Antibody Fv design against a fungal glutaredoxin domain-containing protein

Target, a glutaredoxin domain-containing protein from leotiomyceta: MVPEARSGRNEVARLGTPTQKKTATISFLRHFFTRAPSPATMSATKTKVQSIIDENPVAVFSKSYCPYCRQAKELLSQSGAKFYAIELDQVDDGSAIQSTLGEMTGQTTVPNIFIAKEHIGGNSDLQAKKNNLKTLLKDAGAL

Starting Fv: VH: EVQLQESGPSLVKPSQTLSLTCSVTGDLVSVDLWSWIRKFPGNKLEYMGYITTFGNTNYHPSLKSRISITRDTSKNQYYLQLNSVTTEDTATYYCASNSVGVWGAGTTVTVSS VL: DIVLTQSPATLSVTPGDSVSLSCRASQSVDGFLHWYQQKSHESPRLLIKYSSELQSGIPSRFSGSGSGTDFTLSINSVETEDFGMYFCQQNYDRSRTFGGGTKLEIK

Predicted starting complex, target first:
Amino acid sequence: MVPEARSGRNEVARLGTPTQKKTATISFLRHFFTRAPSPATMSATKTKVQSIIDENPVAVFSKSYCPYCRQAKELLSQSGAKFYAIELDQVDDGSAIQSTLGEMTGQTTVPNIFIAKEHIGGNSDLQAKKNNLKTLLKDAGAL
Amino acid sequence: EVQLQESGPSLVKPSQTLSLTCSVTGDLVSVDLWSWIRKFPGNKLEYMGYITTFGNTNYHPSLKSRISITRDTSKNQYYLQLNSVTTEDTATYYCASNSVGVWGAGTTVTVSS
Amino acid sequence: DIVLTQSPATLSVTPGDSVSLSCRASQSVDGFLHWYQQKSHESPRLLIKYSSELQSGIPSRFSGSGSGTDFTLSINSVETEDFGMYFCQQNYDRSRTFGGGTKLEIK
């Protein structure tokens, strides 16, 4: 039985017009055919993903039905972390976010975890850091 | 338009280190995931590894002990280092952009005495 | 590693024929499967991304379908410029493996 972890508030909803901090070129981002938005939405999706990562000491891209996502959230909660989780199966742009994460990180799977703006990886990567996790969270300002 | 160009030696001796550079124009190295891929004689492709927008690297398990991928965002370049090469490392080496699917022209590296 | 198995290994056709190339994954890659073409003495060219999304500049005679473990690249009315190697590639997991390729050659 995967224990549920408390998720943080969805801070993404209060972000107005995304800041284009990572878009330094006029190159087109390719849209994702069956799950992909238009090129303009792709640029906005990348900005949204980066904003979530930048604004939250711990960010967990998740799906509500995923047992590994629950395990990751549980470890974070047991370590005392404040974390933000977005459930990609429960938002309209979830598929676009997932594809964008794959383009940015090489990881398309959930959970997809960031601490202090650094890509941690998935549940197995987080569990592998268990003995050092409280130090990592303290340094990130997540405790 | 994104363009990638590989540069480096075409001949390397066994046990030496292969070092290649990928120069990128039309996009910033800091904003994409960048790959090294090689094609062996016989048309087999191997995904060697990548460096992400976050600077994280991931390597093919068979290469993990001898491969390093790095980048220099000020020069808009990224690099492959493959240590302790053998004749089995003879291949055409490509750099590639993940987001637009553009590959460099490739550089053929022969490992021979 | 996720293994991608392409079949057939070689496909001999006459220009004008319609063909389908198969790629099967050893485990689900959802829709994170891409198709490349490589002609002699050229670098690979992306044809289809995310199973079925036609890359800009690629002729509409190319199409892709499938999800999970079974994927198909279709070429409607093969032209002489289409002969060469075709590779599938998954980026669902970090191994980002390629299939062994299908050689499309003139009969």
């Amino acid at each position: 039985m995967v224990p549920e972890a408390r998720s943080g508030r969805n801070e993404v909803a209060r972000l107005g017009t995304p800041t284009q901090k990572k878009t330094a070129t006029i190159s087109f981002l390719r849209h994702f055919f069956t799950r992909a938005p238009s090129p303009a939405t792709m640029s906005a999706t990348k900005t949204k993903v980066q904003s979530i990562i930048d604004e939250n000491p711990v960010a967990v891209f998740s799906k509500s039905y995923c047992p590994y996502c629950r395990q990751a959230k549980e470890l974070l909660s047991q370590s005392g972390a404040k974390f933000y989780a977005i459930e990609l199966d429960q938002v309209d742009d979830g598929s676009a976010i997932q594809s964008t994460l794959g383009e940015m990180t090489g990881q398309t799977t959930v959970p997809n975890i960031f601490i202090a703006k650094e890509h941690i990886g998935g549940n197995s990567d987080l569990q592998a850091k268990k003995n050092n996790l409280k130090t990592l969270l303290k340094d990130a300002g997540a405790l | 338009e994104v363009q990638l160009q590989e540069s480096g030696p075409s001949l390397v001796k066994p046990s030496q280190t292969l070092s290649l550079t990928c120069s990128v124009t039309g996009d910033l190295v800091s904003v994409d995931l960048w790959s090294w891929i090689r094609k062996f004689p016989g048309n087999k492709l191997e995904y060697m590894g990548y460096i992400t927008t976050f600077g994280n690297t991931n390597y093919h398990p068979s290469l993990k002990s001898r491969i390093s991928i790095t980048r220099d965002t000020s020069k808009n370049q990224y690099y492959l280092q493959l240590n302790s090469v053998t004749t089995e490392d003879t291949a055409t080496y490509y750099c590639a952009s993940n987001s637009v699917g553009v590959w460099g022209a490739g550089t053929t590296v022969t490992v021979s005495s | 590693d996720i293994v991608l198995t392409q079949s057939p290994a070689t496909l001999s056709v006459t220009p004008g024929d319609s063909v389908s190339l198969s790629c099967r994954a050893s485990q689900s890659v959802d829709g994170f499967l891409h198709w490349y073409q490589q002609k002699s003495h050229e670098s690979p060219r992306l044809l289809i991304k995310y199973s079925s999304e036609l890359q800009s500049g690629i002729p509409s005679r190319f199409s892709g379908s499938g999800s999970g473990t079974d994927f198909t690249l279709s070429i409607n009315s093969v032209e002489t410029e289409d002969f060469g190697m075709y590779f599938c590639q998954q980026n669902y997991d970090r191994s980002r493996t390629f299939g062994g390729g299908t050689k499309l050659e003139i009969k």

Antibody residues carry the prefix HC (heavy chain) or LC (light chain) and are numbered sequentially along each chain; unprefixed residues are the target's. The site centres on the helix from Gln98 to Thr105 and the loop from Gly106 to Thr109, flanked by Lys46, Ile53, Phe114, His119 and Asp125.

All structures and binding changes here are computed, and none has been checked by measurement. Each trial modifies the reference, the best design so far, and is compared with it.

Trial 1. LC E53Y/Y92H is expected to enhance affinity and becomes the reference. LC Tyr53 grazes Arg35, where glutamate had no steady contact, while LC His92 loses the tyrosine's backbone hydrogen bond to Thr108 and packing on Thr109. As the pose shifts, LC Lys49 forms a salt bridge with Glu103, and the backbones of LC Asn91 and LC Asp93 bond to Thr108. These indirect gains may explain the result.

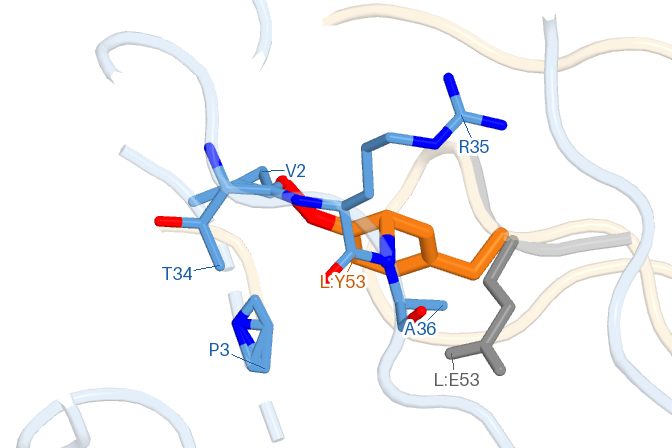
LC E53Y near Thr34, Arg35 and Ala36, with the old side chain overlaid in gray, the new one in orange and target residues in blue. These views use one predicted model apiece and draw its polar contacts as dashes; the text goes by what most predictions agree on, which may be fewer bonds.

Trial 2. HC L28G/L33F/T52G ranks far lower, with no reliable pose. HC Leu28 had no steady contact, but HC Leu33 packed against Glu103 and HC Thr52 against Thr105. Crowding by phenylalanine or a gap left by glycine could each spoil the fit.

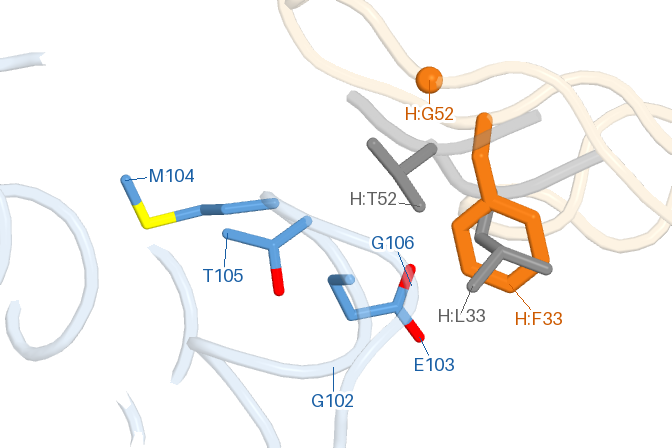
HC L33F/T52G beside Gly102 to Gly106.

Trial 3. With HC D27L/LC N91Y, predicted affinity decreases. HC position 27 stays out of contact. LC Tyr91 keeps the backbone bond to Thr108 and adds packing there, but LC Tyr50 leaves Ser99, so the larger side chain may displace more than it adds.

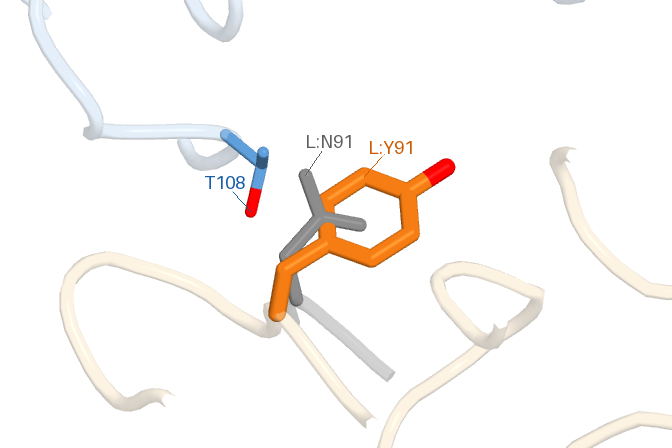
LC N91Y beside Thr108.

Trial 4. HC G26V/T53S comes out behind in the prediction. HC position 26 has no steady contact either way. In CDR-H2, HC Thr53 packed on Met104 and hydrogen-bonded to its backbone; serine does neither. Although HC Val31 now reaches Met104, the loss suggests that threonine's methyl group helps seat the loop.

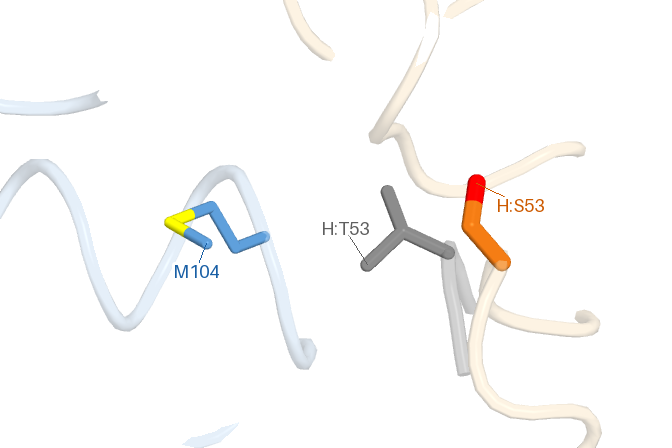
HC T53S beside Met104.

Trial 5. LC R94K reduces predicted binding. In CDR-L3, arginine packed against Gln107, hydrogen-bonded to it and formed a salt bridge with Asp125, whereas lysine only brushes Asp125. The charge is unchanged, so the reach and multiple donors of the guanidinium group probably matter.

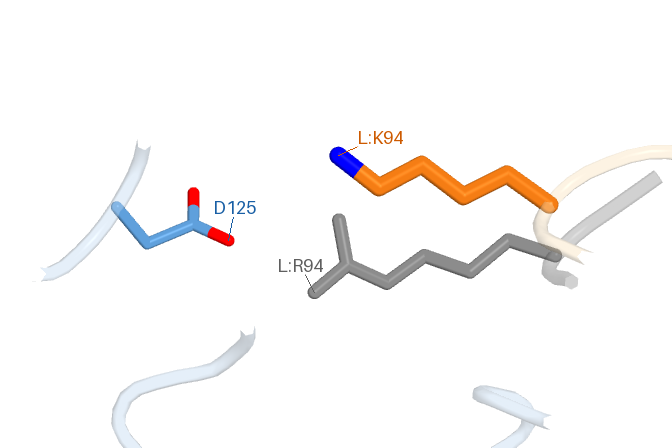
LC R94K near Asp125, with the old binder overlaid on the new pose.

Trial 6. HC V100F/LC R94L is expected to reduce affinity sharply, and its pose is uncertain. Leucine cannot supply the arginine's polar bonds to Gln107 and Asp125, consistent with the lysine result. HC Val100 had no steady target contact, but added bulk there may also contribute.

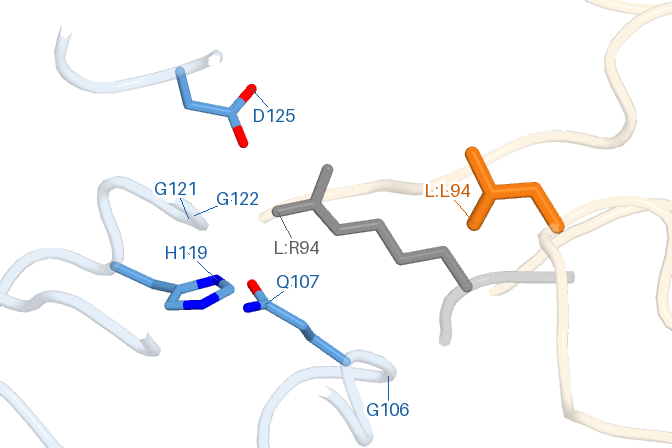
LC R94L near Gln107 and Asp125, overlaid on the earlier pose.

Trial 7. HC L28Y/N56Q/LC R96Q leaves predicted binding about unchanged and is not retained. HC Gln56 packs on and hydrogen-bonds to His119, which asparagine only skimmed, while LC Gln96 gives up the arginine's bond to the Gly106 backbone. HC position 28 remains out of contact. Gains and losses may cancel.

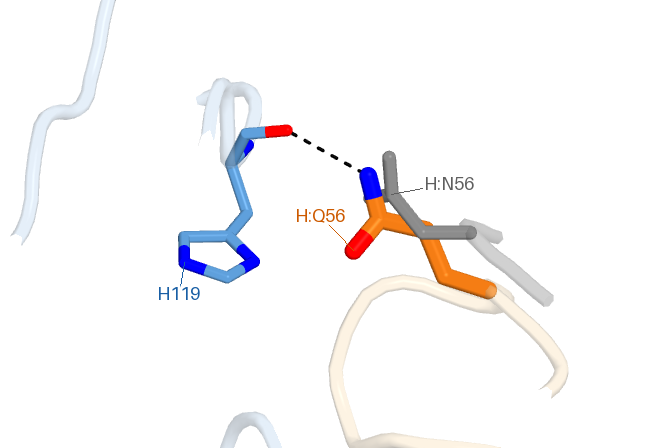
HC N56Q beside His119.

Trial 8. HC G26R/N56L/LC Y53T ranks lower. HC Arg26 finds no partner, HC Leu56 packs on His119, and LC Thr53 loses the light contact with Arg35. In the shifted pose, HC Asp32 pairs with Lys46, but HC Val31 loses its bond to that lysine and HC Thr53 its bonds to Met104, a plausible net cost.

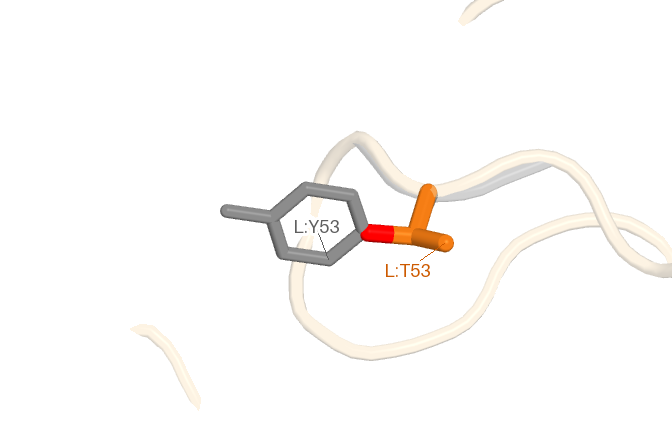
LC Y53T with the old binder overlaid, and no target residue close enough to draw.

Trial 9. Predicted affinity increases with HC T53I/LC F32Y, the new reference. HC Ile53 keeps the packing and backbone-to-backbone bond with Met104, so threonine's hydroxyl appears dispensable. LC Tyr32 packs on Thr108 as phenylalanine did. A more hydrophobic neighbour may suit methionine, although the contacts show no clear gain.

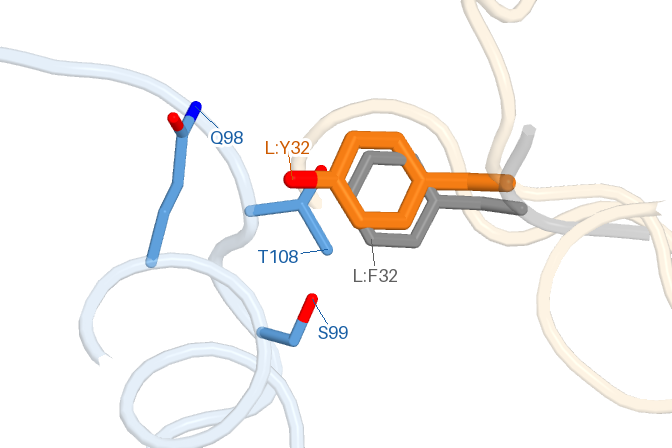
LC F32Y beside Gln98, Ser99 and Thr108.

Trial 10. LC R96F comes out ahead in the prediction and is carried forward. Arginine by now only grazed Gly102 and Gly106; phenylalanine packs on Gly106, and LC Arg94 gains packing and a backbone bond there too. Glycine leaves the main chain exposed, which probably suits a flat ring.

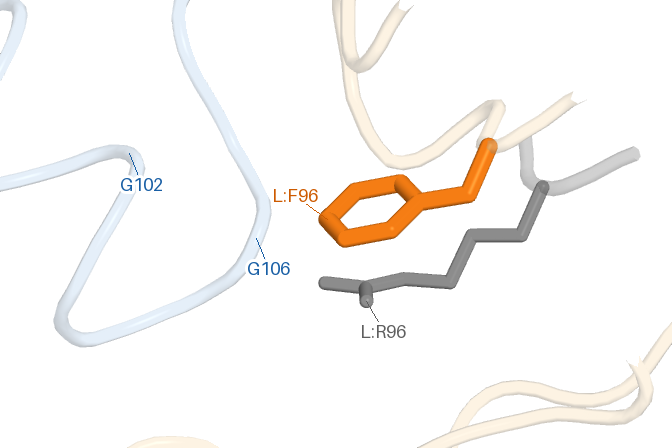
LC R96F beside Gly102 and Gly106.

Trial 11. HC L33I ranks about level, so leucine stays. Isoleucine extends the CDR-H1 packing from Glu103 to Met104 and Thr105. Either aliphatic shape seems to fit, and touching more residues brings no evident benefit.

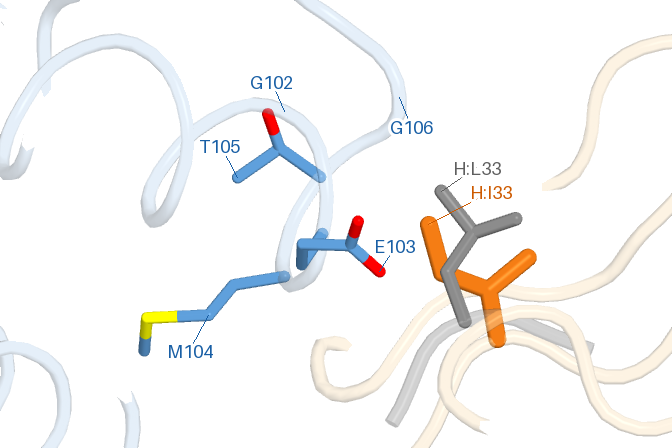
HC L33I beside Glu103, Met104 and Thr105.

Trial 12. HC D27A/Y50E greatly reduces predicted binding and yields no dependable pose. HC Asp27 had no steady contact, whereas HC Tyr50 lay against Gly106. Replacing that ring with a carboxylate, costly to bury against backbone, is the likelier cause.

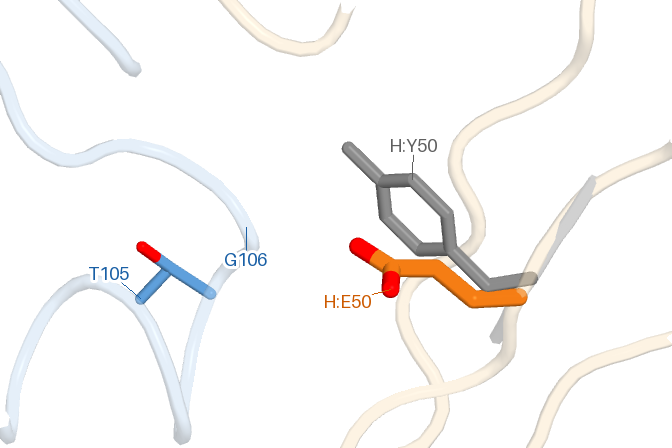
HC Y50E near Thr105 and Gly106, overlaid on the earlier pose.

Trial 13. HC V31I/LC Y50N is expected to reduce affinity. HC Ile31 preserves the backbone bond to Lys46. LC Tyr50 packed on Ser99 and hydrogen-bonded to Glu103, while the shorter asparagine only bonds to Ser99. Losing a residue that spans a helical turn probably accounts for the decline.

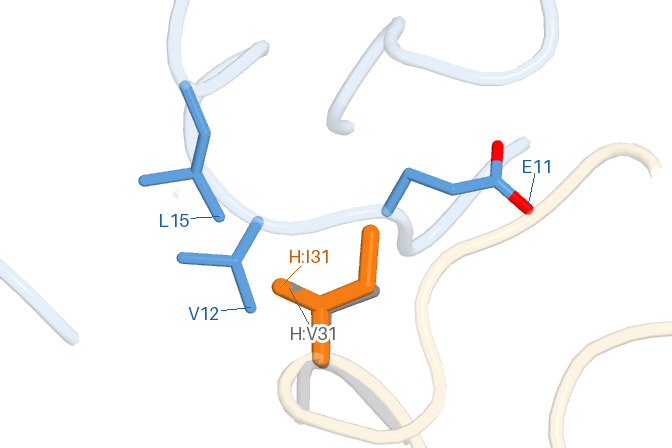
HC V31I near Glu11, Val12 and Leu15, with the old binder overlaid.

Trial 14. HC F54W falls far behind in the prediction. Phenylalanine sat among Ile53, Met104, Thr105, Phe114 and His119. Tryptophan reaches Glu118 and the Lys117 backbone but loses the target's Ile53, while HC Ile53 comes away from Met104. The indole appears too large for this mostly hydrophobic pocket.

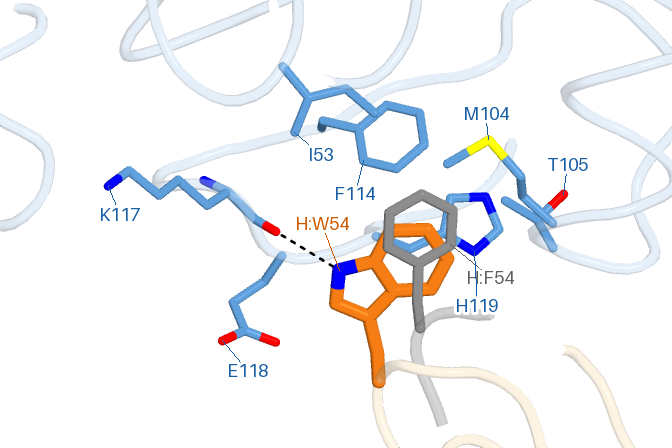
HC F54W among Ile53, Met104, Phe114, Lys117 and His119.

Trial 15. Predicted affinity decreases steeply with HC L33H/Y50D/N56L, whose pose is unresolved. The substitutions replace residues that packed on Glu103, packed on Gly106 and bonded to the His119 backbone, respectively. An acid at HC position 50 again accompanies a large loss, though it is never tested alone.

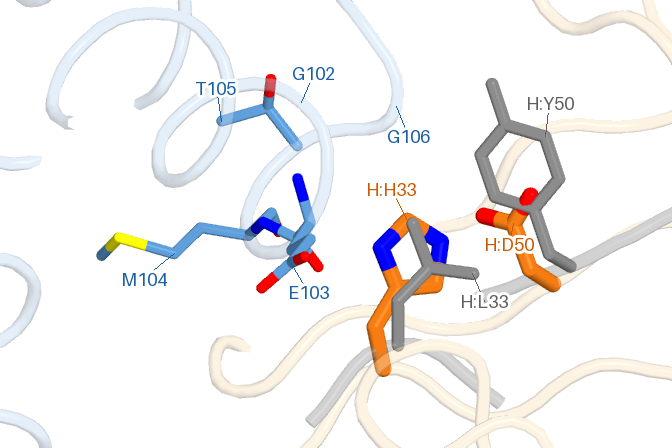
HC L33H/Y50D near Gly102 to Gly106, overlaid on the earlier pose.

Trial 16. HC I53V/N98L/LC Y32F ranks higher and becomes the reference. HC Val53 keeps the Met104 contacts, and HC Leu98 grazes Gly102 and Glu103 as asparagine did. The restored LC Phe32 packs on Gln98 and Ser99 as well as Thr108. LC His92 replaces LC Asp93 in bonding to Thr108, and LC Arg94 regains its Gln107 bond. The light chain may sit better, but no substitution can be credited alone.

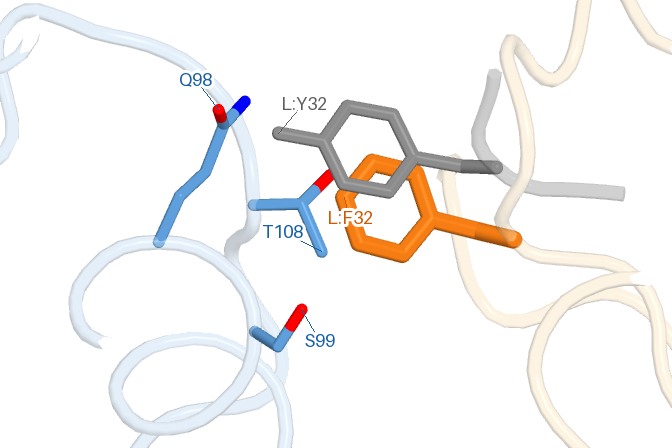
LC Y32F beside Gln98, Ser99 and Thr108.

Trial 17. LC F32Y/N91D/H92Y ranks far lower, with no trustworthy pose. It alters the ring on Gln98, Ser99 and Thr108, an asparagine lightly touching Gly102, Gly106 and Thr108, and the histidine bonded to Thr108. Both tyrosines appeared in earlier references, so suspicion falls on the new charge or the combination.

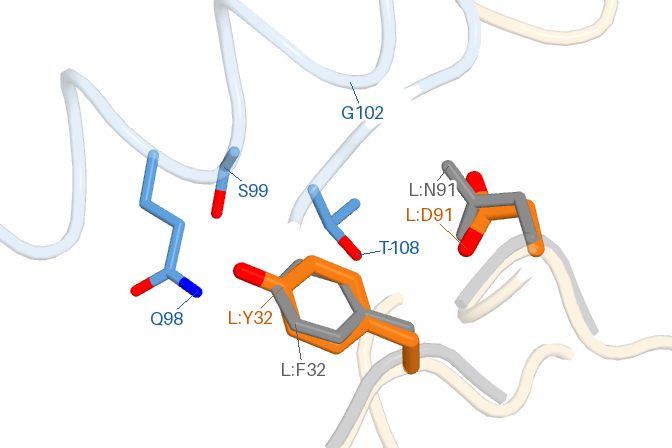
LC F32Y/N91D near Gln98, Ser99, Gly102 and Thr108, overlaid on the earlier pose.

The best design comes from trial 16 and carries HC T53V/N98L and LC E53Y/Y92H/R96F. It ranks far above the start, with a confidently modelled interface.

Final Fv: VH: EVQLQESGPSLVKPSQTLSLTCSVTGDLVSVDLWSWIRKFPGNKLEYMGYITVFGNTNYHPSLKSRISITRDTSKNQYYLQLNSVTTEDTATYYCASLSVGVWGAGTTVTVSS VL: DIVLTQSPATLSVTPGDSVSLSCRASQSVDGFLHWYQQKSHESPRLLIKYSSYLQSGIPSRFSGSGSGTDFTLSINSVETEDFGMYFCQQNHDRSFTFGGGTKLEIK

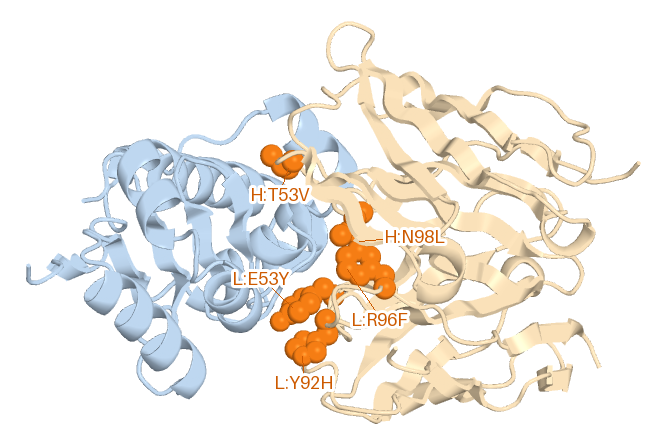
The final complex, with the target in pale blue, the binder in pale orange and side chains that differ from the start as orange spheres.

The predictions favor close packing along Gln98 to Thr108, with polar bonds at the edges. The pocket around Met104 and Phe114 suits phenylalanine at HC 54, supported by a beta-branched residue at HC 53 whose backbone bonds to Met104. Gly106 suits the rings of HC Tyr50 and LC Phe96. LC Arg94 links Gln107 with Asp125, while LC Tyr50 and LC Lys49 engage Glu103. In the final model, LC Phe32 and LC His92 hold Thr108, and LC Tyr53 packs against Thr34 to Ala36.

The predictions most directly disfavor tryptophan at HC 54 and lysine at LC 94. Combined substitutions also argue against acids at HC 50, serine at HC 53, leucine at LC 94, asparagine at LC 50, and tyrosine or aspartate at LC 91. Extra contacts are not expected to help when they dislodge those already holding the Met104 helix.